Biochemist: The target is a PTS EIIB type-3 domain-containing protein from Faecalibaculum: MRRQTAGFDREQSRRNAGCIHKDLAALHLDNVCISRKPGQEGMDICTDRYKAMISFHDDIIELYIEERLTGALVYYLHFETYDYEESMNNLRSFFDVLLERKPVPGTECTAAEGMRILICCTSGITSSMYAQILQEKLEPAGVQVDARSYMMLEPADDQYDLILLAPQIRYALPDLQAQYGSDKVHMISAMDFATGSWSGLPLVS

The starting binder is a nanobody: QLQLVESGGGLVQAGGSMRLSCAASRNTSNHEQGWHRQAPGKQRELVAKIFGLFEDVADSVKGRFTISRDNTKNTVYLQMNSLKVEDTAVYYCAALRVRLNGHYWGQGTQVTVSS

What is the site like?

Structural biologist: Target strands present aromatic Y64 and Y76 among charged K51, E62 and E66. A target loop supplies L73, and helices add M129, Q132, I133 and E136. Numbering is sequential along each chain, without an antibody scheme. All structures and binding outcomes here are computed, and none are measured.

Biochemist: The starting design is our reference. Its N30 hydrogen-bonds to target Q132, while its D56 and R97 form salt bridges with target K51 and E136. Before I order N30→V, D56→N and R97→G together, do they hurt binding?

Structural biologist: Yes, predicted binding suffers. No reliable pose emerges, though removing both salt-bridging charges is a plausible cause.

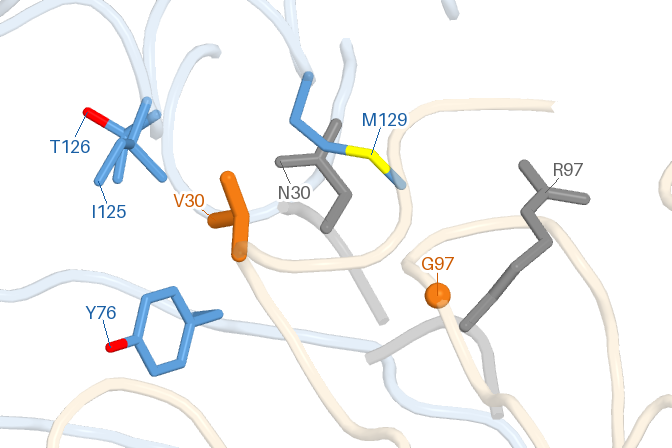
N30→V and R97→G overlaid near target Y76, I125 and M129, with old side chains gray, new ones orange and target residues blue. Here and below, any dashes link polar atoms that lie close in one sampled model; the text counts only contacts that most of the models share.

Biochemist: Binder S29 touches target I125, F54 lies against target M53 and Y64, and V98 meets target L73 and M129. Do S29→M, F54→I and V98→M impair binding?

Structural biologist: Yes, modelled binding is impaired. The mutant cannot be placed confidently, so contacts offer no explanation.

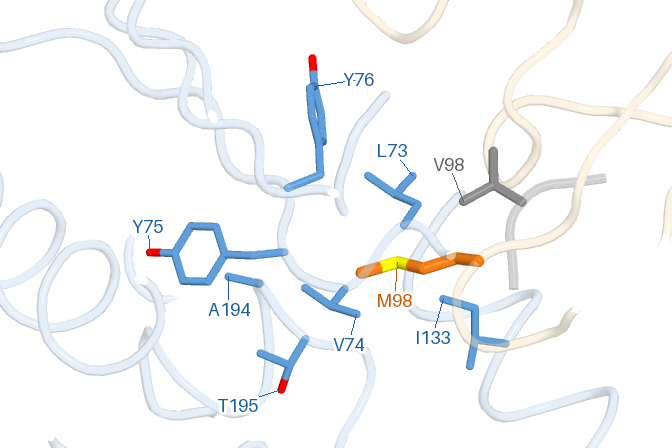
V98→M beside target L73, V74, Y75 and I133.

Biochemist: Binder F51 rests on target L73, Y76 and M129, while binder R97 and L100 both reach target E136. What is the impact of F51→W, R97→F and L100→V?

Structural biologist: Predicted binding strength decreases. The pose is uncertain, but a bulkier ring or the missing positive charge could contribute.

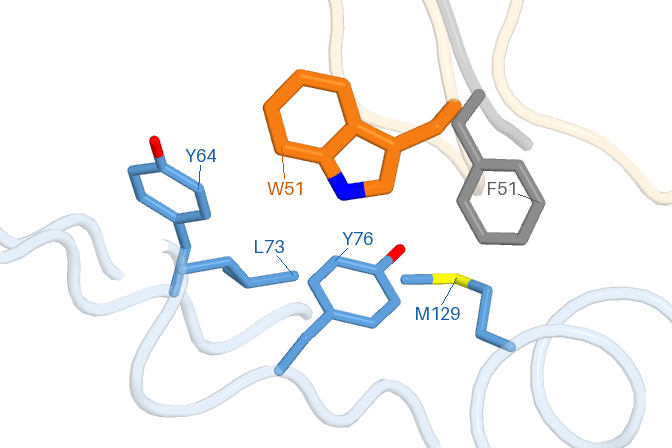
F51→W overlaid near target Y64, L73, Y76 and M129.

Biochemist: Besides F51's hydrophobic contacts, CDR2 sets L53 against target H57 and E62. Claim: F51→Y with L53→D beats the reference. Agree or disagree?

Structural biologist: Disagree; it is expected to bind worse. There is no dependable pose, although aspartate near target E62 would invite repulsion.

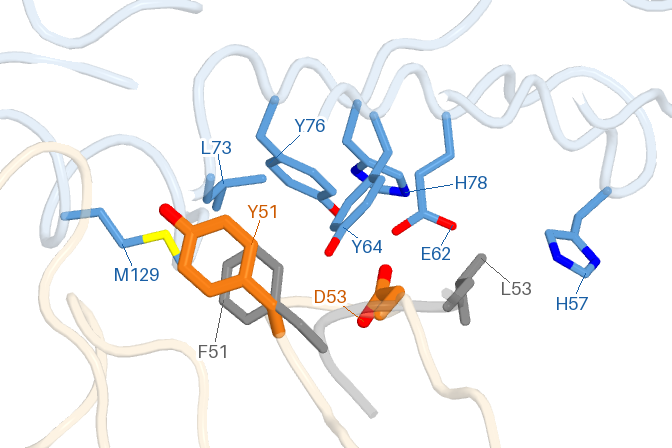
F51→Y and L53→D with target H57, E62, Y64 and Y76.

Biochemist: Binder N30, F51 and V98 all touch target M129. Before N30→S, F51→I and V98→L go on the order sheet, do they hurt?

Structural biologist: No, they help predicted binding greatly, and this mutant becomes the reference. The pose shifts. Serine keeps the hydrogen bond to target Q132, isoleucine sits on target Y64 and Y76, and leucine reaches target L73, V74, Y75, M129, I133 and T195. Fuller hydrophobic packing probably outweighs losses elsewhere, including binder S29's contact, but no substitution earns the credit alone.

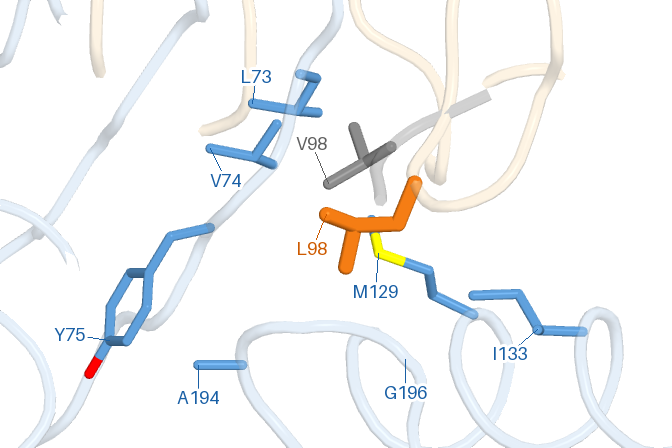
V98→L overlaid among target L73, V74, Y75, M129 and I133.

Biochemist: Binder R26 has no stable contact, and I51 now lies on those target tyrosines. Do R26→K and I51→V impair binding?

Structural biologist: Yes, severely, in the prediction. Lysine makes no lasting contact either, and valine still meets both tyrosines, while binder L53 loses target I60. A shorter side chain may seat CDR2 less well, but the contacts hardly explain so large a drop.

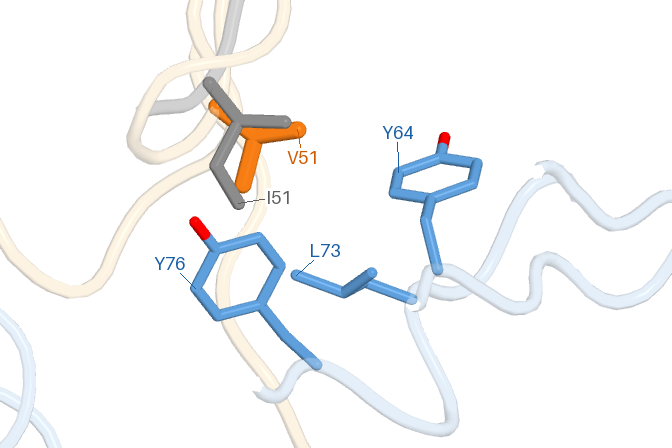
I51→V beside target Y64, L73 and Y76.

Biochemist: Binder S29 now lacks a steady partner, and L96 in CDR3 touches target L73. Identify the impact of S29→I with L96→Q.

Structural biologist: Computed binding strength increases, and both carry forward. Isoleucine rests on target I125, and glutamine hydrogen-bonds to the backbone of target G71 and L73. Either could help: one matches a hydrophobic surface, and the other satisfies polar groups along a loop.

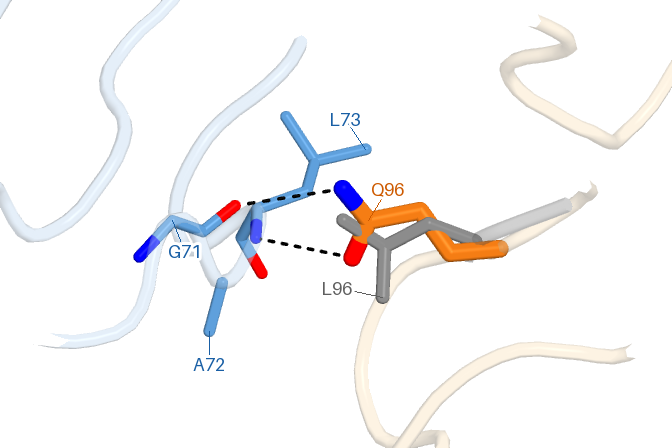
L96→Q beside target G71, A72 and L73.

Biochemist: Binder S30 hydrogen-bonds to target Q132, E32 does so to target Y64, and F54 covers target M53 and Y64. Claim: S30→L, E32→Y and F54→I make a better binder. Agree?

Structural biologist: Disagree; predicted binding is far worse. Leucine only grazes target M129, tyrosine finds no stable partner, and isoleucine moves to target H57 and E62. Binder K49 also loses its bonds to target Y64 and E66, suggesting a disrupted polar network.

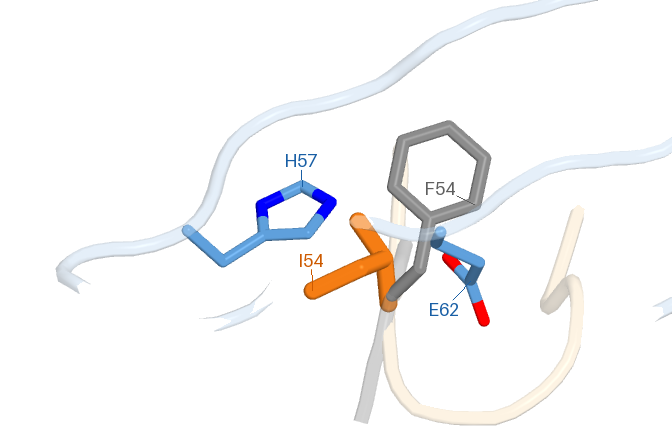
F54→I overlaid near target H57 and E62.

Biochemist: Binder S30 and E32 make those hydrogen bonds, though E32 sits near the like-charged target E66, and R97 pairs with target E136. Before I order S30→N, E32→Q and R97→G, do they hurt?

Structural biologist: Yes, modelled binding suffers badly. Glutamine still bonds to target Y64, but asparagine touches target Q132 without a hydrogen bond, and glycine cannot form a salt bridge. Binder R26 picks up target E136, apparently without making up for these losses and CDR3's altered contacts.

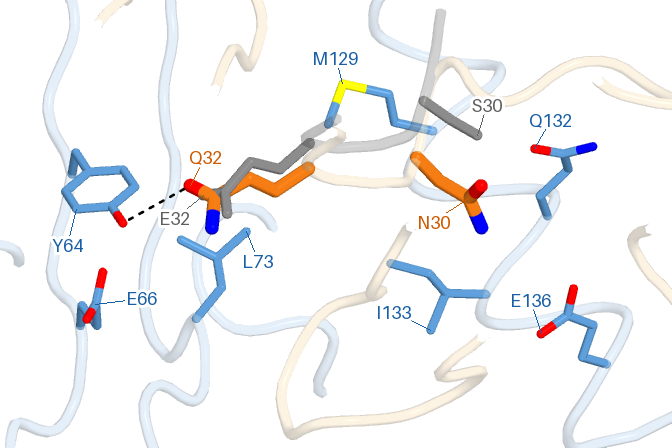
S30→N and E32→Q with target Y64, E66, M129 and Q132.

Biochemist: Binder L53 nestles against target H57, I60, E62 and H78, with F54 on target M53 and Y64, and R97 at target E136. Do L53→K, F54→W and R97→F impair binding?

Structural biologist: Yes, predicted binding is greatly impaired, with no trustworthy pose. Added charge and bulk in CDR2, or the forfeited salt bridge, might be responsible.

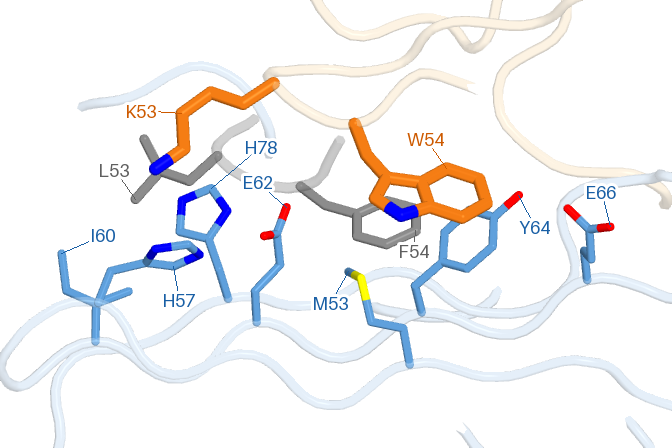
L53→K and F54→W among target M53, H57, I60, E62 and Y64.

Biochemist: Binder R99 hydrogen-bonds to target S197 and the backbone of target P105, T195 and G196. Binder S30 contacts target S128, M129 and Q132. What impact do S30→N and R99→G have?

Structural biologist: Expected binding strength decreases. Asparagine preserves serine's contacts, whereas glycine merely brushes target I133, so losing arginine's hydrogen bonds is the likelier cause.

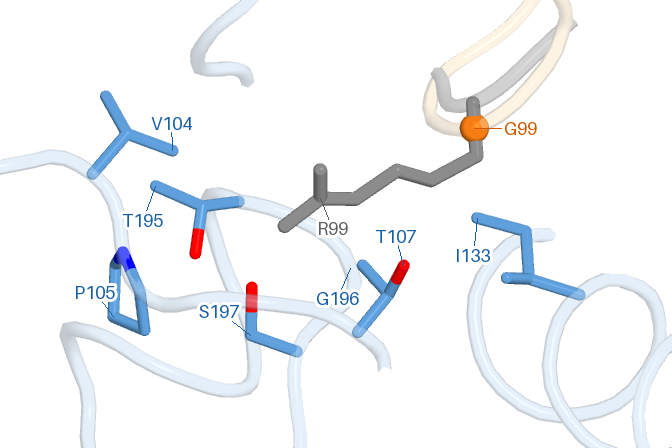
R99→G with target P105, T107, T195, G196 and S197.

Biochemist: Binder Q96 bonds to the target loop's backbone, and L98 occupies the patch around target L73 and I133. Claim: Q96→Y with L98→Y improves on the reference. Agree?

Structural biologist: Disagree; it is modelled to bind much worse. Binder Y96 loses the loop. Binder Y98 gains a hydrogen bond to target A194's backbone but gives up target Y75 and M129, so a flat ring may fit less well than leucine.

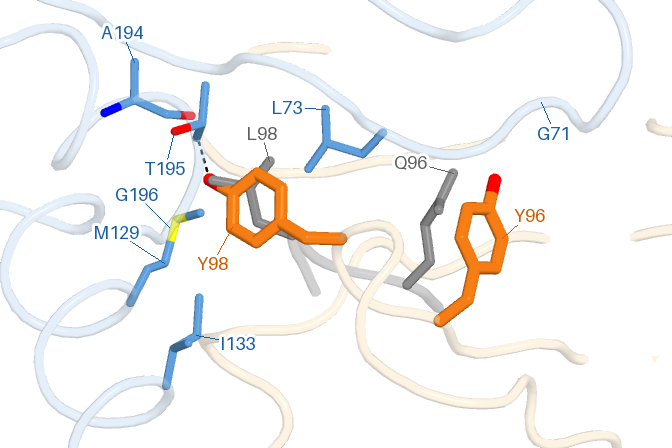
Q96→Y and L98→Y with target G71, L73, M129, I133 and A194.

Biochemist: Binder K49 bonds to target Y64 and E66, while binder Q96 and R99 hold target backbone. Before I order K49→D, Q96→A and R99→H, will they hurt?

Structural biologist: Yes, predicted binding falls sharply, and the placement is unreliable. Aspartate could repel target E66, and the other, shortened side chains probably cannot reach their former partners.

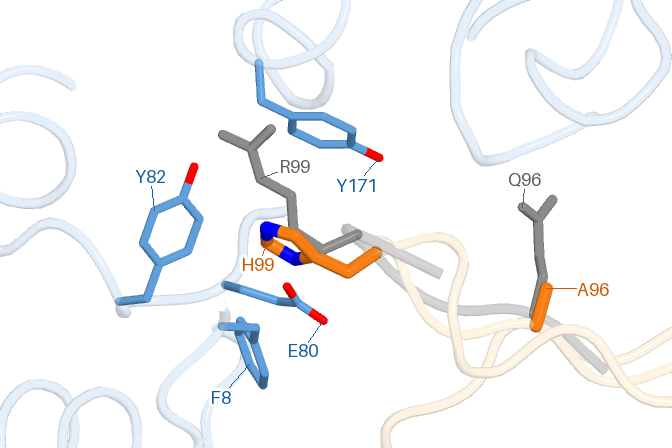
Q96→A and R99→H overlaid, with target F8, E80, Y82 and Y171.

Biochemist: Binder H31 only skims target Q132, and F54 lies on target M53 and Y64. Do H31→Y and F54→L impair binding?

Structural biologist: No, they improve predicted binding, giving a new reference. Tyrosine remains peripheral. Leucine keeps phenylalanine's partners and its backbone hydrogen bond to target E62, and now also packs against that glutamate. Binder K49 and Q96 gain packing too. A snugger CDR2 is plausible, though neither substitution appears alone.

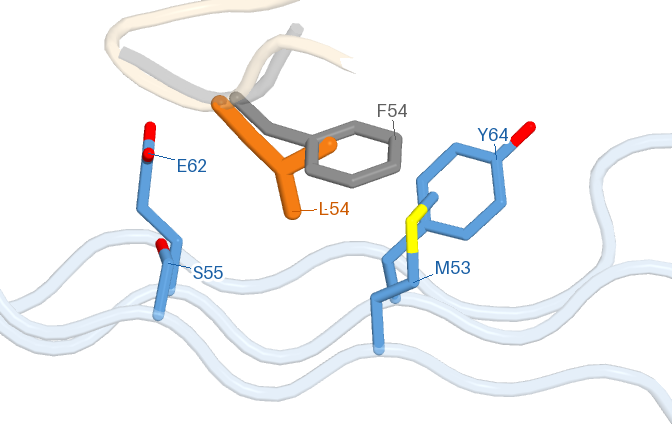
F54→L beside target M53, S55, E62 and Y64.

Biochemist: Binder L53 and L54 lie along the target strands around E62, and binder R99 bonds around target G196. Identify the impact of L53→Y, L54→R and R99→M.

Structural biologist: Computed binding strength drops steeply, leaving no convincing pose. Methionine cannot reproduce arginine's hydrogen bonds, and the larger CDR2 residues may crowd the strands.

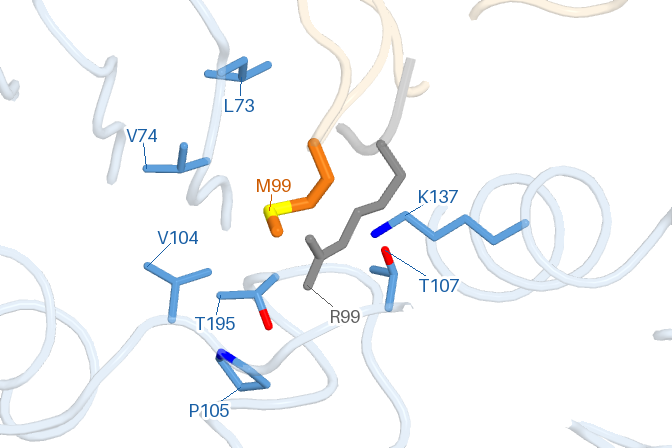
R99→M with target V104, P105, T107 and T195.

Biochemist: Which design comes out best?

Structural biologist: The one carrying S29→I, N30→S, H31→Y, F51→I, F54→L, L96→Q and V98→L. Its interface is confidently modelled, and it is predicted to bind far better than the start: QLQLVESGGGLVQAGGSMRLSCAASRNTISYEQGWHRQAPGKQRELVAKIIGLLEDVADSVKGRFTISRDNTKNTVYLQMNSLKVEDTAVYYCAAQRLRLNGHYWGQGTQVTVSS

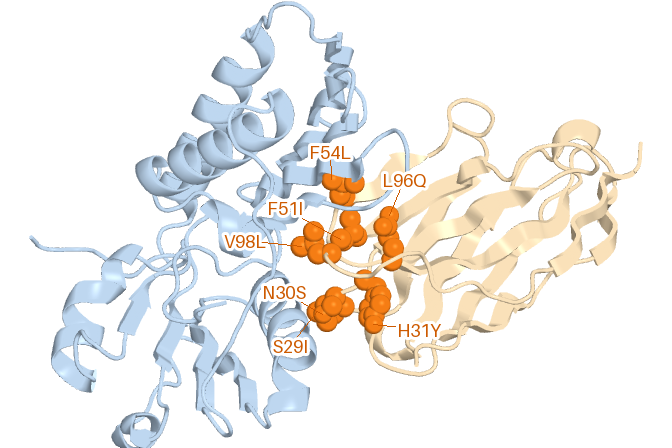
The final complex, with the target pale blue, the binder pale orange and side chains that differ from the start as orange spheres.

Biochemist: So what does this target want from a binder?

Structural biologist: The predictions favor branched aliphatic packing: binder I51, L53 and L54 on the target strands, L98 between target L73 and the helices, and I29 on target I125. Around these they favor hydrogen bonds from binder S30, E32, Q96 and R99, and salt bridges from binder K49, D56 and R97 to target E66, K51 and E136, respectively.

Because the substitutions come in groups, rules for single positions are inferences. Still, the predictions argue against large rings at binder positions 51 and 98, shrinking 51 to valine, putting charge at 53 or 54, and stripping away the salt bridges or R99. Shape seems to matter too, since leucine at 54 appears in an improved design and isoleucine only in poorer ones.